The target was D-xylose 1-dehydrogenase from Alphaproteobacteria.

Target sequence: MPNGRLEGKRALVTGAAGGLGAAIAARFVADGARVLLGDVDRARGEQLARDLGDRTVFVTLDVAAPPAWNKAMEIAATAWGGLDVLVNNAALASPIVPIEQRDPADWDRMMAINLGGPFLGARAALPVFRAGGGGVIVNVSSVAGLGQSGIMDPAYACSKAGLTMLTRIIAAQHARDGVRCNSVHPGPIDTPLARATYADTETLAQRLSRIPAGRFAQVEEVVAAIVYLASEESAYVTGVALGVDGGALVQ

Starting minibinder sequence: MSFEDLNEKDKEKHIYAAKEAIKAGDAGDLNVGQKLMDTLRKLLPEKPESDLEALYQEIAREFFQN

Structure prediction before any mutation:
């Protein structure tokens, strides 16, 4: 990764200890950013910080807990003098559950993490962004957040749809503060688990039939969209819901 | 905790759990989540609950959010 597209940026990535979050953090470091790695999984998060080197710092961050956000902002201020980018990636998922069977406690937990977390994150980051003359929020949503909802868990889908609206509200209210806020809406990603699970199955063909591009995304393709939205290359882009789904949502 | 953190024997168990969850979901089973967690507990009884929750979340994210 040669071009330094995020050179000098100070970023916080939530859900950073694994999966998409870890890939975002690694790419941000490769592009010249400093990254605060926020996650509840301390062991994996600290290991990732060691692997990525001295441009990273780990913080234990339950995104549903306001004190954890206060601590994360204090660390960014002390270590780097502020923050330029917030990536809200932490989320819970669920297999489909009919609405009349959805446990209200699980509903509340998913809403608290998937929507409440980005709300608390924005609430904490906006004063810091203002003091620094601007900033960027990238909200990792899902195709579920743009209407692909009929076969999904109601708590998950509603939380991701709410995140789409929250993105627009922040963009409109804070553009004059130099703050941009956008969401990405990934479809399925080709991961080692997905490859191992779908090997030689007709189930793969059935799942691919829902995607005009005929394949799952590579994790790097989703990360590239997030890098674009975090970078100065998207300086006039705010309030957008960017599908990274191989065309699934427009068919 | 993720698929890539698992040794080869436990990777096979995680793959099996994922396949069973997909099969159940495709058949319209309303209890996929509970059955998936029960399967993970049975197959990986030495793992702490927090690891099992992480593996459950990985399967849910990979196969049930789109």
């Amino acid at each position: 990764m040669p071009n330094g597209r995020l050179e000098g940026k100070r970023a916080l990535v939530t859900g950073a200890a694994g999966g998409l979050g870890a890939a975002i953090a690694a790419r941000f470091v490769a592009d010249g950013a400093r990254v605060l790695l926020g996650d509840v999984d301390r062991a994996r998060g600290e290991q990732l910080a060691r692997d990525l080197g001295d441009r990273t710092v780990f913080v234990t961050l339950d995104v549903a807990a306001p004190p954890a956000w206060n601590k994360a902002m204090e660390i960014a201020a002390t270590a780097w003098g502020g923050l330029d980018v917030l990536v809200n990636n932490a989320a819970l998922a669920s297999p489909i559950v009919p609405i009349e069977q959805r446990d209200p406690a699980d509903w509340d937990r998913m809403m608290a993490i998937n929507l409440g977390g980005p709300f608390l994150g924005a609430r904490a980051a906006l004063p810091v962004f203002r003091a620094g003359g601007g900033g960027v929020i990238v909200n990792v949503s899902s195709v579920a957040g743009l209407g692909q909802s009929g076969i999904m868990d109601p708590a998950y889908a509603c939380s991701k749809a709410g995140l789409t609206m929250l993105t627009r509200i922040i963009a409109a209210q804070h553009a004059r503060d130099g703050v941009r806020c956008n969401s990405v809406h990934p479809g399925p990603i080709d991961t080692p688990l997905a490859r191992a699970t779908y090997a030689d199955t007709e189930t793969l063909a059935q799942r691919l039939s829902r995607i005009p591009a005929g394949r799952f995304a590579q994790v790097e393709e989703v990360v590239a969209a997030i890098v674009y939205l975090a970078s100065e290359e998207s300086a006039y882009v705010t309030g957008v819901a960017l599908g990274v789904d191989g065309g699934a949502l427009v068919q | 905790m993720s698929f890539e953190d698992l040794n080869e024997k436990d990777k096979e168990k995680h793959i099996y759990a994922a396949k069973e969850a997909i099969k159940a979901g495709d058949a319209g089973d309303l209890n996929v989540g509970q059955k998936l967690m029960d399967t993970l507990r049975k197959l990986l009884p030495e793992k702490p609950e927090s690891d099992l929750e992480a593996l459950y979340q990985e399967i849910a994210r990979e196969f049930f959010q789109n």

All structures and binding effects described here were predicted by computation, and none was measured in an experiment.

The first mutant, Met1Asp/Lys19Tyr/Gln57Phe/Gln65Trp, was predicted to lower affinity sharply. In the starting binder, Lys19 lay against target Thr197, Gln57 hydrogen-bonded to the backbone of target Ala93, and Gln65 to target Ser142 and Tyr156. The mutant could not be placed reliably, so its contacts were unknown. Tryptophan may have been too bulky at position 65, but no single substitution could be blamed. The starting sequence remained the working design.

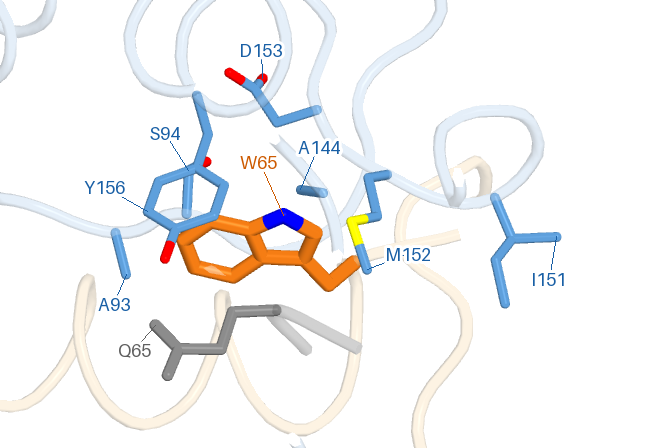
Gln65Trp, laid onto the earlier design's pose near target Ala93, Met152 and Tyr156, with the old side chain gray, the new one orange and target residues blue. Dashes in these pictures mark polar contacts in a single prediction; the description keeps to bonds found in a majority of the models.

Ser2Trp/Phe64Arg/Gln65Tyr/Asn66Ile came back with predicted affinity about level. The binder's tail traded partners: Arg64 took over contacts with target Ser142 and Tyr156, Tyr65 moved to the target's Pro186 to Pro188 stretch, and Ile66 met target Arg210. Binder Phe63 picked up target Pro95, where Phe64 had rested. Gains and losses may have cancelled, and the substitutions were not kept.

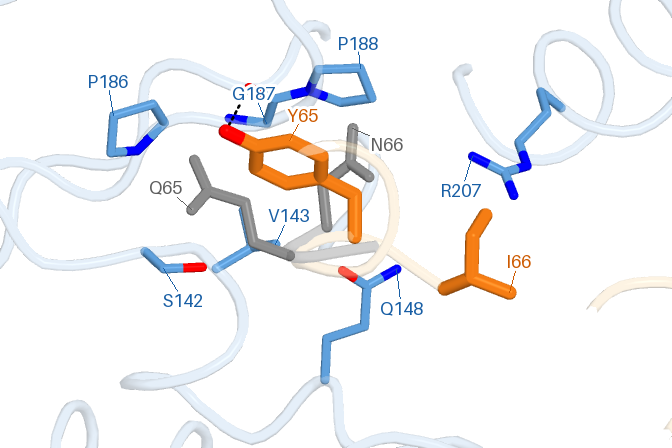
Gln65Tyr/Asn66Ile near target Ser142, Gly187 and Pro188, with the old binder laid onto the new pose.

For Asp5Tyr/Ala18Leu/Lys19Tyr/Asn66Tyr, the computed strength of binding shrank. Binder Leu18 and Tyr19 added packing around target Thr197, but two salt bridges disappeared, from binder Asp5 to target Arg44 and from binder Asp26 to target Arg207. Binder Phe63 also lost touch with target Tyr198. Larger side chains can add contacts locally while disturbing others, which may have happened here.

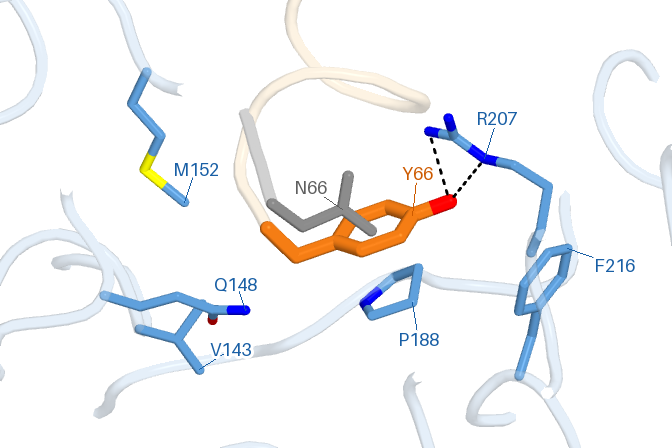
Asn66Tyr beside target Val143, Gln148 and Pro188.

The binder was next modified through Ser2Glu/His14Met/Lys19Ser/Gln57Met, and its predicted affinity held steady. Glu2 formed a salt bridge with target Arg44, and Met14 met target Leu193 as histidine had. Against that, Ser19 only grazed target Thr197, and Met57 replaced the hydrogen bond to target Ala93 with packing. The exchange appeared even, and the working design stayed unchanged.

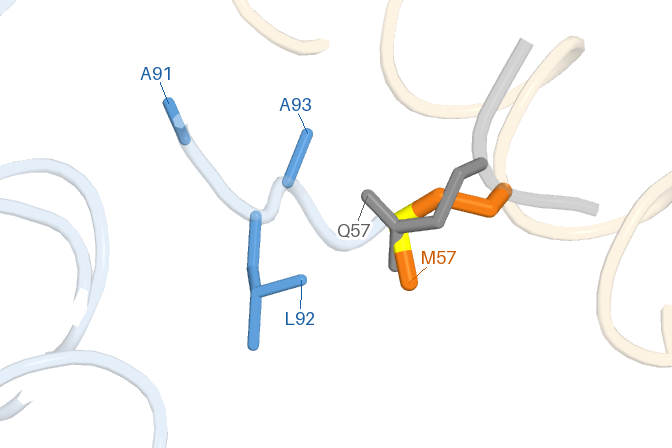
Gln57Met alongside target Ala91, Leu92 and Ala93.

Asp26Gln was predicted to preserve affinity. The neutral amide gave up the salt bridge with target Arg207 and found no lasting partner, while the backbone of binder Phe63 lost its hydrogen bond to the same arginine. The bridge therefore seemed to contribute little, as can happen when charges pair at the cost of their interactions with water. Asp26 stayed.

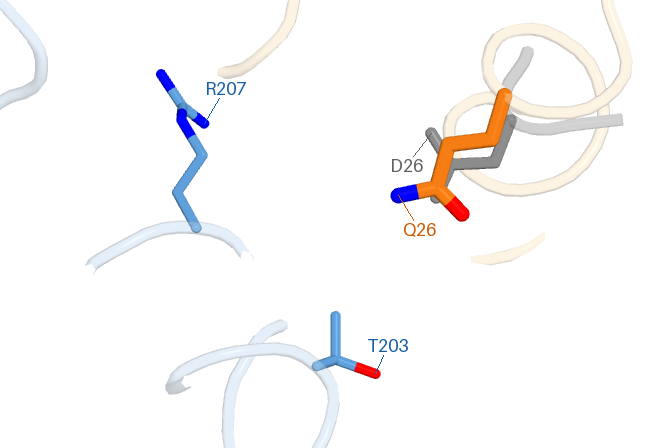
Asp26Gln near target Thr203 and Arg207.

Ser2Tyr/Phe3Ile/Gln57Val/Phe63Trp came back with predicted affinity far down, and its position on the target was uncertain. Two well-connected binder rings had been replaced: Phe3, which covered target Pro192, Leu193 and Ala196, and Phe63, which sat among target Leu193, Ala194, Thr197 and Tyr198. Either substitution could have spoiled the fit to this helical surface, though neither was isolated.

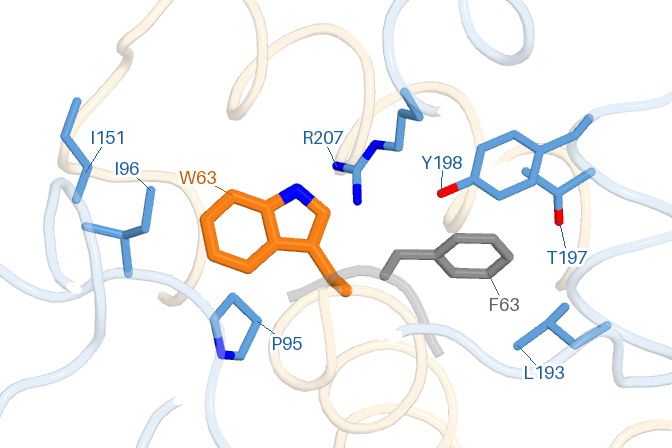
Phe63Trp among target Pro95, Leu193, Thr197 and Tyr198.

For Asp5Glu/Asp26Glu/Gln57Val/Gln65Val, the modelled strength of binding persisted. Neither glutamate kept its predecessor's salt bridge, to target Arg44 or Arg207, a reminder that conserving charge need not conserve geometry. Binder Val57 scarcely reached target Ala93. Val65 lost the hydrogen bond to target Tyr156 but still leaned on its ring. These polar contacts appeared dispensable in this combination, and nothing was carried forward.

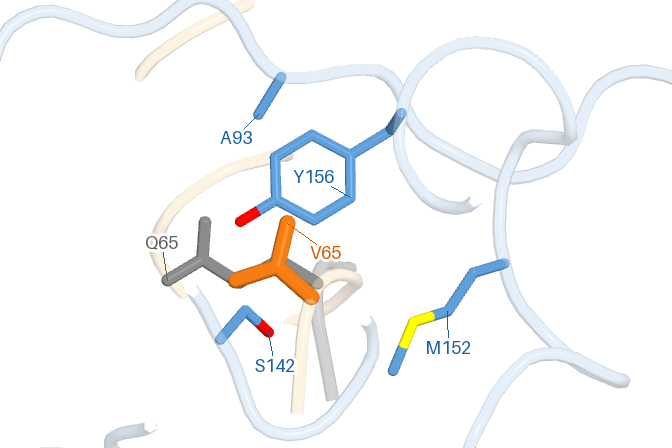
Gln65Val near target Ala93, Ser142 and Tyr156.

When the binder was modified through Ala18Ser/Gln57Ile/Phe63Ile/Phe64Lys, its predicted affinity fell steeply. No dependable bound arrangement emerged. The mutant removed adjacent rings at the end of the binder's third helix, Phe63 from around target Tyr198 and Phe64 from target Pro95. Lost hydrophobic packing was a plausible cause, although the other substitutions could have contributed.

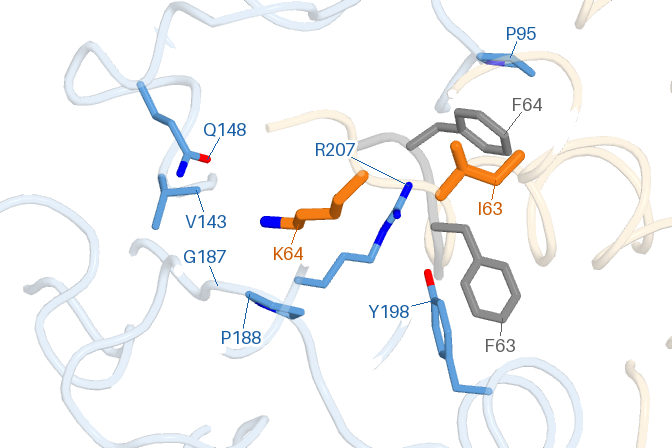
Phe63Ile/Phe64Lys with target Pro95, Pro188, Tyr198 and Arg207.

Gln65Asn was predicted to enhance affinity. Shorter by one methylene, asparagine gave up the hydrogen bond to target Tyr156 and made one to the backbone of target Ser94. It still rested on Tyr156, kept its backbone bond to target Ser142 and also touched target Ala93. The shorter reach probably suited the amide to this target loop. Asn65 entered the working design.

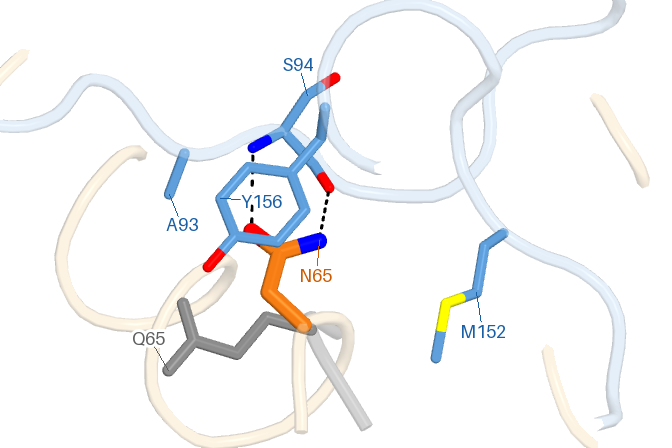
Gln65Asn among target Ala93, Ser94, Met152 and Tyr156.

Leu30Lys came back with predicted affinity up. In the loop after the binder's first helix, leucine had touched target Ile96, Pro98 and Ile151. Lysine kept Pro98, reached target Gln101 and formed a salt bridge with target Glu100, while binder Asn65 gained a hydrogen bond to the backbone of target Asp153. Lysine's hydrocarbon stem and charged tip likely suited this mixed surface, despite lost contacts with target Ile96. Lys30 was kept.

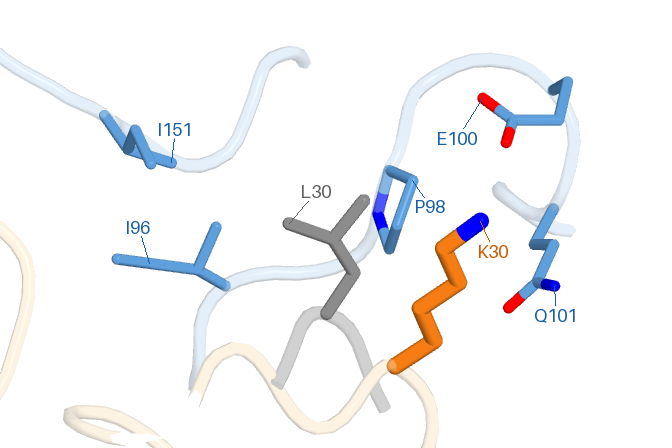
Leu30Lys near target Ile96, Pro98, Glu100 and Gln101.

For Ala18Leu/Asn31Met/Glu62Ile/Asn66Gly, the computed strength of binding shrank greatly. Binder Ile62 stayed against target Thr191 and Leu193 but could not make glutamate's hydrogen bond to Thr191. Gly66 only brushed target Pro188, and neighbouring Asn65 lost its bond to target Asp153. Glycine may have loosened the tail, but its effect could not be separated from the rest.

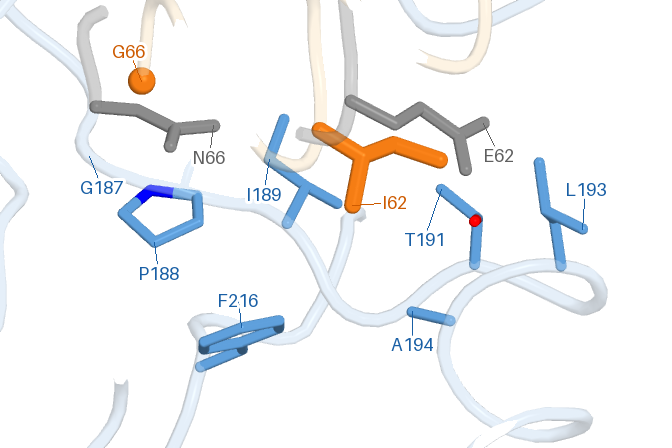
Glu62Ile/Asn66Gly beside target Pro188, Thr191 and Leu193.

The binder was then modified through Ile15Val/Gly33Pro/Arg61Gln/Glu62Thr, and its predicted affinity rose. Pro33, early in the second helix, settled against target Pro95 and Val97, where glycine had offered almost nothing. Gln61 hydrogen-bonded to the backbone of target Ala91, which Arg61 by then hardly touched. Val15 added target Thr197, and Thr62 exchanged target Thr191 and Leu193 for Ala194. A closer fit of compact side chains may explain the shared gain. All four joined the working design.

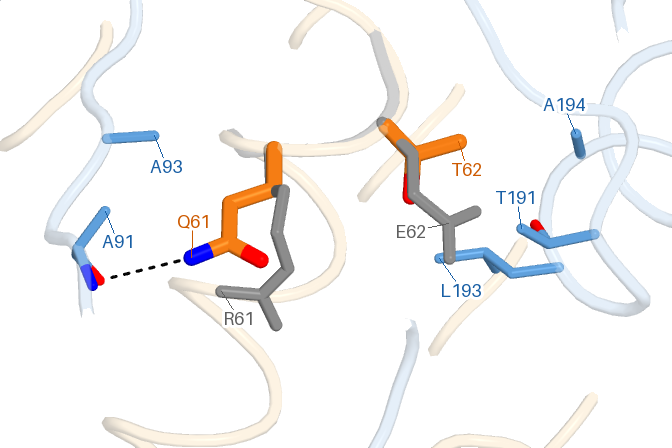
Arg61Gln/Glu62Thr near target Ala91, Ala93, Thr191 and Ala194.

Pro33Gly/Ala60Ser/Asn65Gln/Asn66Asp was predicted to lower affinity severely. Gly33 surrendered the proline's packing, and Gln65 bonded to target Tyr156 again in place of the backbones of target Ser94 and Asp153. Ser60 kept alanine's partners, while Asp66 gained a salt bridge with target Arg210. The loss agreed with the earlier preference for Asn65, although that reversal need not account for all of it.

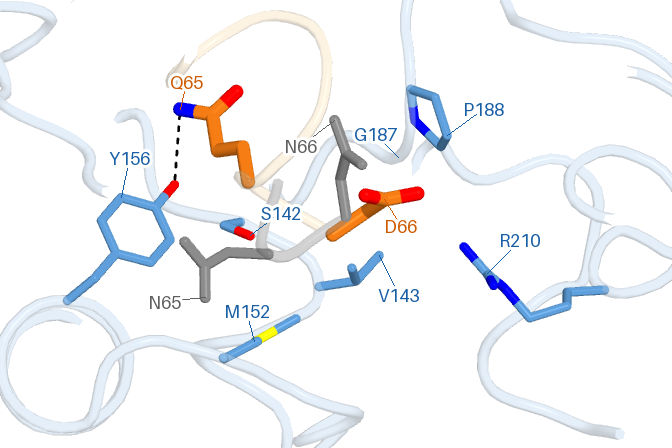
Asn65Gln/Asn66Asp with target Ser142, Tyr156, Pro188 and Arg210.

Ser2Tyr came back with predicted affinity essentially flat. Serine had only skimmed target Arg44, whereas tyrosine lay against both that residue and target Gly18. Extra contact at the binder's N-terminus apparently bought little, perhaps because ordering a chain end has its own cost. Ser2 was retained.

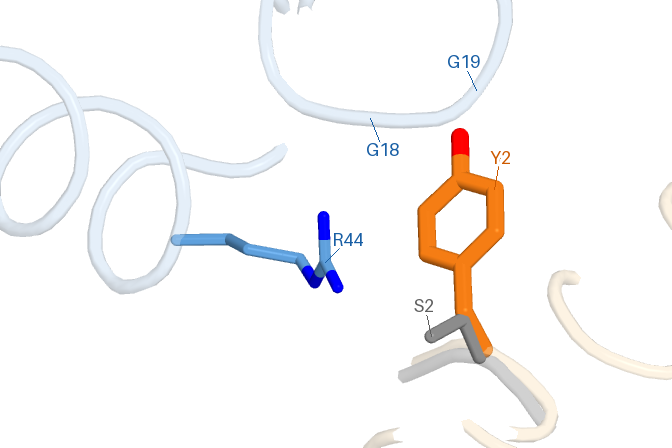
Ser2Tyr beside target Gly18, Gly19 and Arg44.

For Thr62Phe, the expected strength of binding shrank drastically. Threonine had touched only target Ala194, while the ring also reached target Pro188, Ile189, Tyr198 and Phe216. The contacts alone did not explain the loss. One possibility was crowding, with the large ring straining the fit of the binder's third helix.

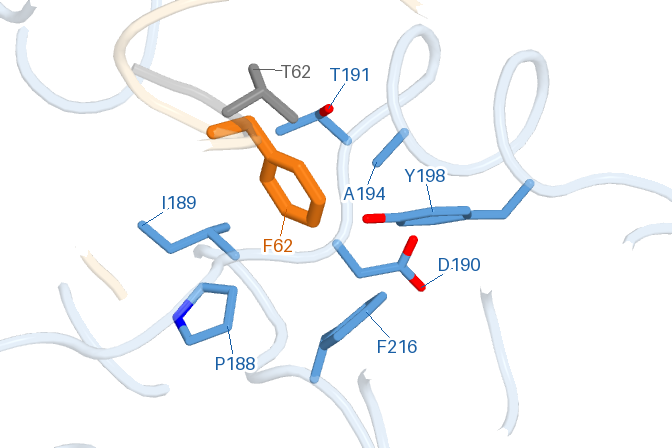
Thr62Phe among target Pro188, Ile189, Ala194, Tyr198 and Phe216.

With the binder modified through Phe63Ala, its predicted affinity fell. A methyl group could not replace the ring's packing against target Leu193, Ala194, Thr197 and Tyr198. Binder Gln61 and Asn65 also lost hydrogen bonds, to target Ala91 and Asp153 respectively. This single substitution suggested that Phe63 both filled its own site and helped position its neighbours.

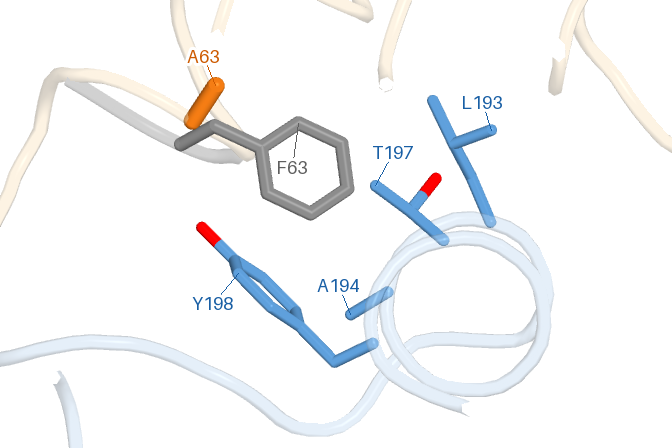
Phe63Ala facing target Leu193, Ala194, Thr197 and Tyr198.

Ala24Leu was predicted to leave affinity about the same. Neither residue at this position in the binder's first helix made a lasting contact with the target, so the added hydrophobic surface presumably had nothing to engage. It was not adopted.

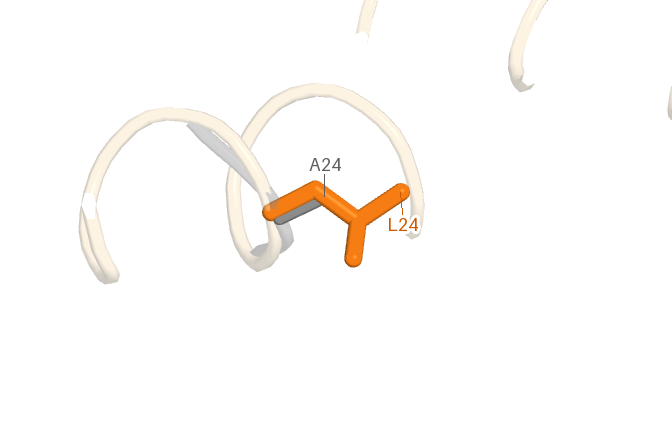
Ala24Leu, with no target residue close enough to be drawn.

Phe64Ala came back with predicted affinity down. The ring's contact with target Pro95 vanished, and alanine touched target Tyr156 instead. Binder Asn65 exchanged its bonds to the backbones of target Ser94 and Asp153 for one to target Ser142, and binder Phe63 lost its bond to target Arg207. Phe64 probably helped hold the tail in place. Arginine had been tolerated here, but alongside other substitutions in a rearranged tail.

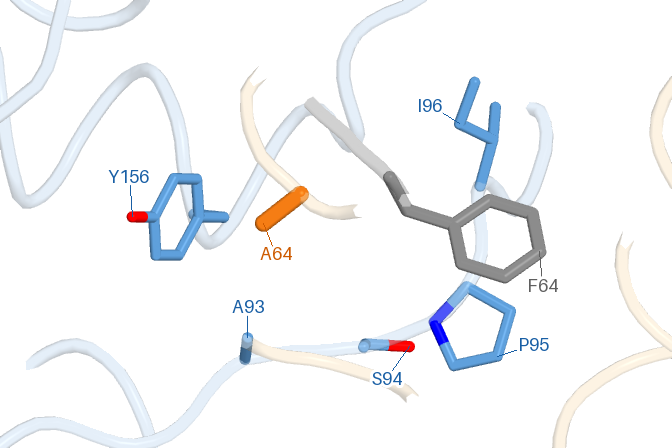
Phe64Ala near target Ser94, Pro95 and Tyr156.

The best design overall carried Ile15Val/Leu30Lys/Gly33Pro/Arg61Gln/Glu62Thr/Gln65Asn. It was predicted to bind far better than the start, with a confidently modelled interface.

Final sequence: MSFEDLNEKDKEKHVYAAKEAIKAGDAGDKNVPQKLMDTLRKLLPEKPESDLEALYQEIAQTFFNN

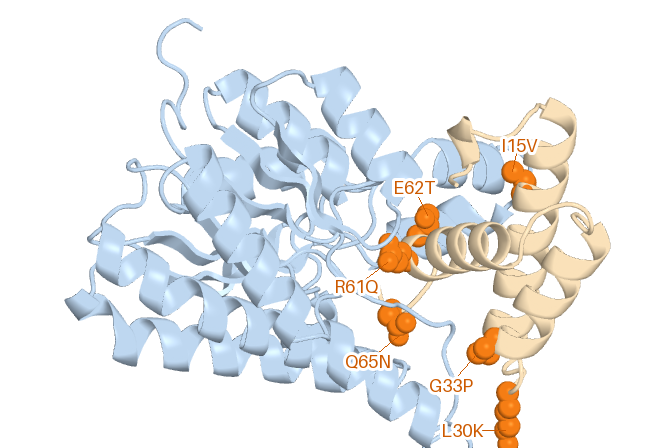
The whole final complex, with the target pale blue, the binder pale orange and side chains that differ from the start shown as orange spheres.

Against this target, the predictions favored an interface carried by the end of the binder's third helix and its tail. They favored phenylalanine at position 63, against the target's Leu193 to Tyr198 surface, and at 64, against target Pro95. At 65 they preferred the short amide of asparagine, which reached the target backbone while resting on Tyr156. Lysine was preferred to leucine at 30, near target Pro98 and Gln101, although its salt bridge to target Glu100 was absent from the final model. Val15, Pro33, Gln61 and Thr62 were favored as a group, supplying compact packing and a hydrogen bond to the target backbone.

The predictions argued against a bulky ring at binder position 62 and against trimming 63 or 64 to alanine. Tryptophan at 63 or 65 and glycine or aspartate at 66 were suspect, though seen only in combinations. Added bulk at positions 2 and 24 brought no predicted benefit, and the salt bridge at 26 was dispensable. Side chains that fitted their sites appeared to matter more than additional contacts.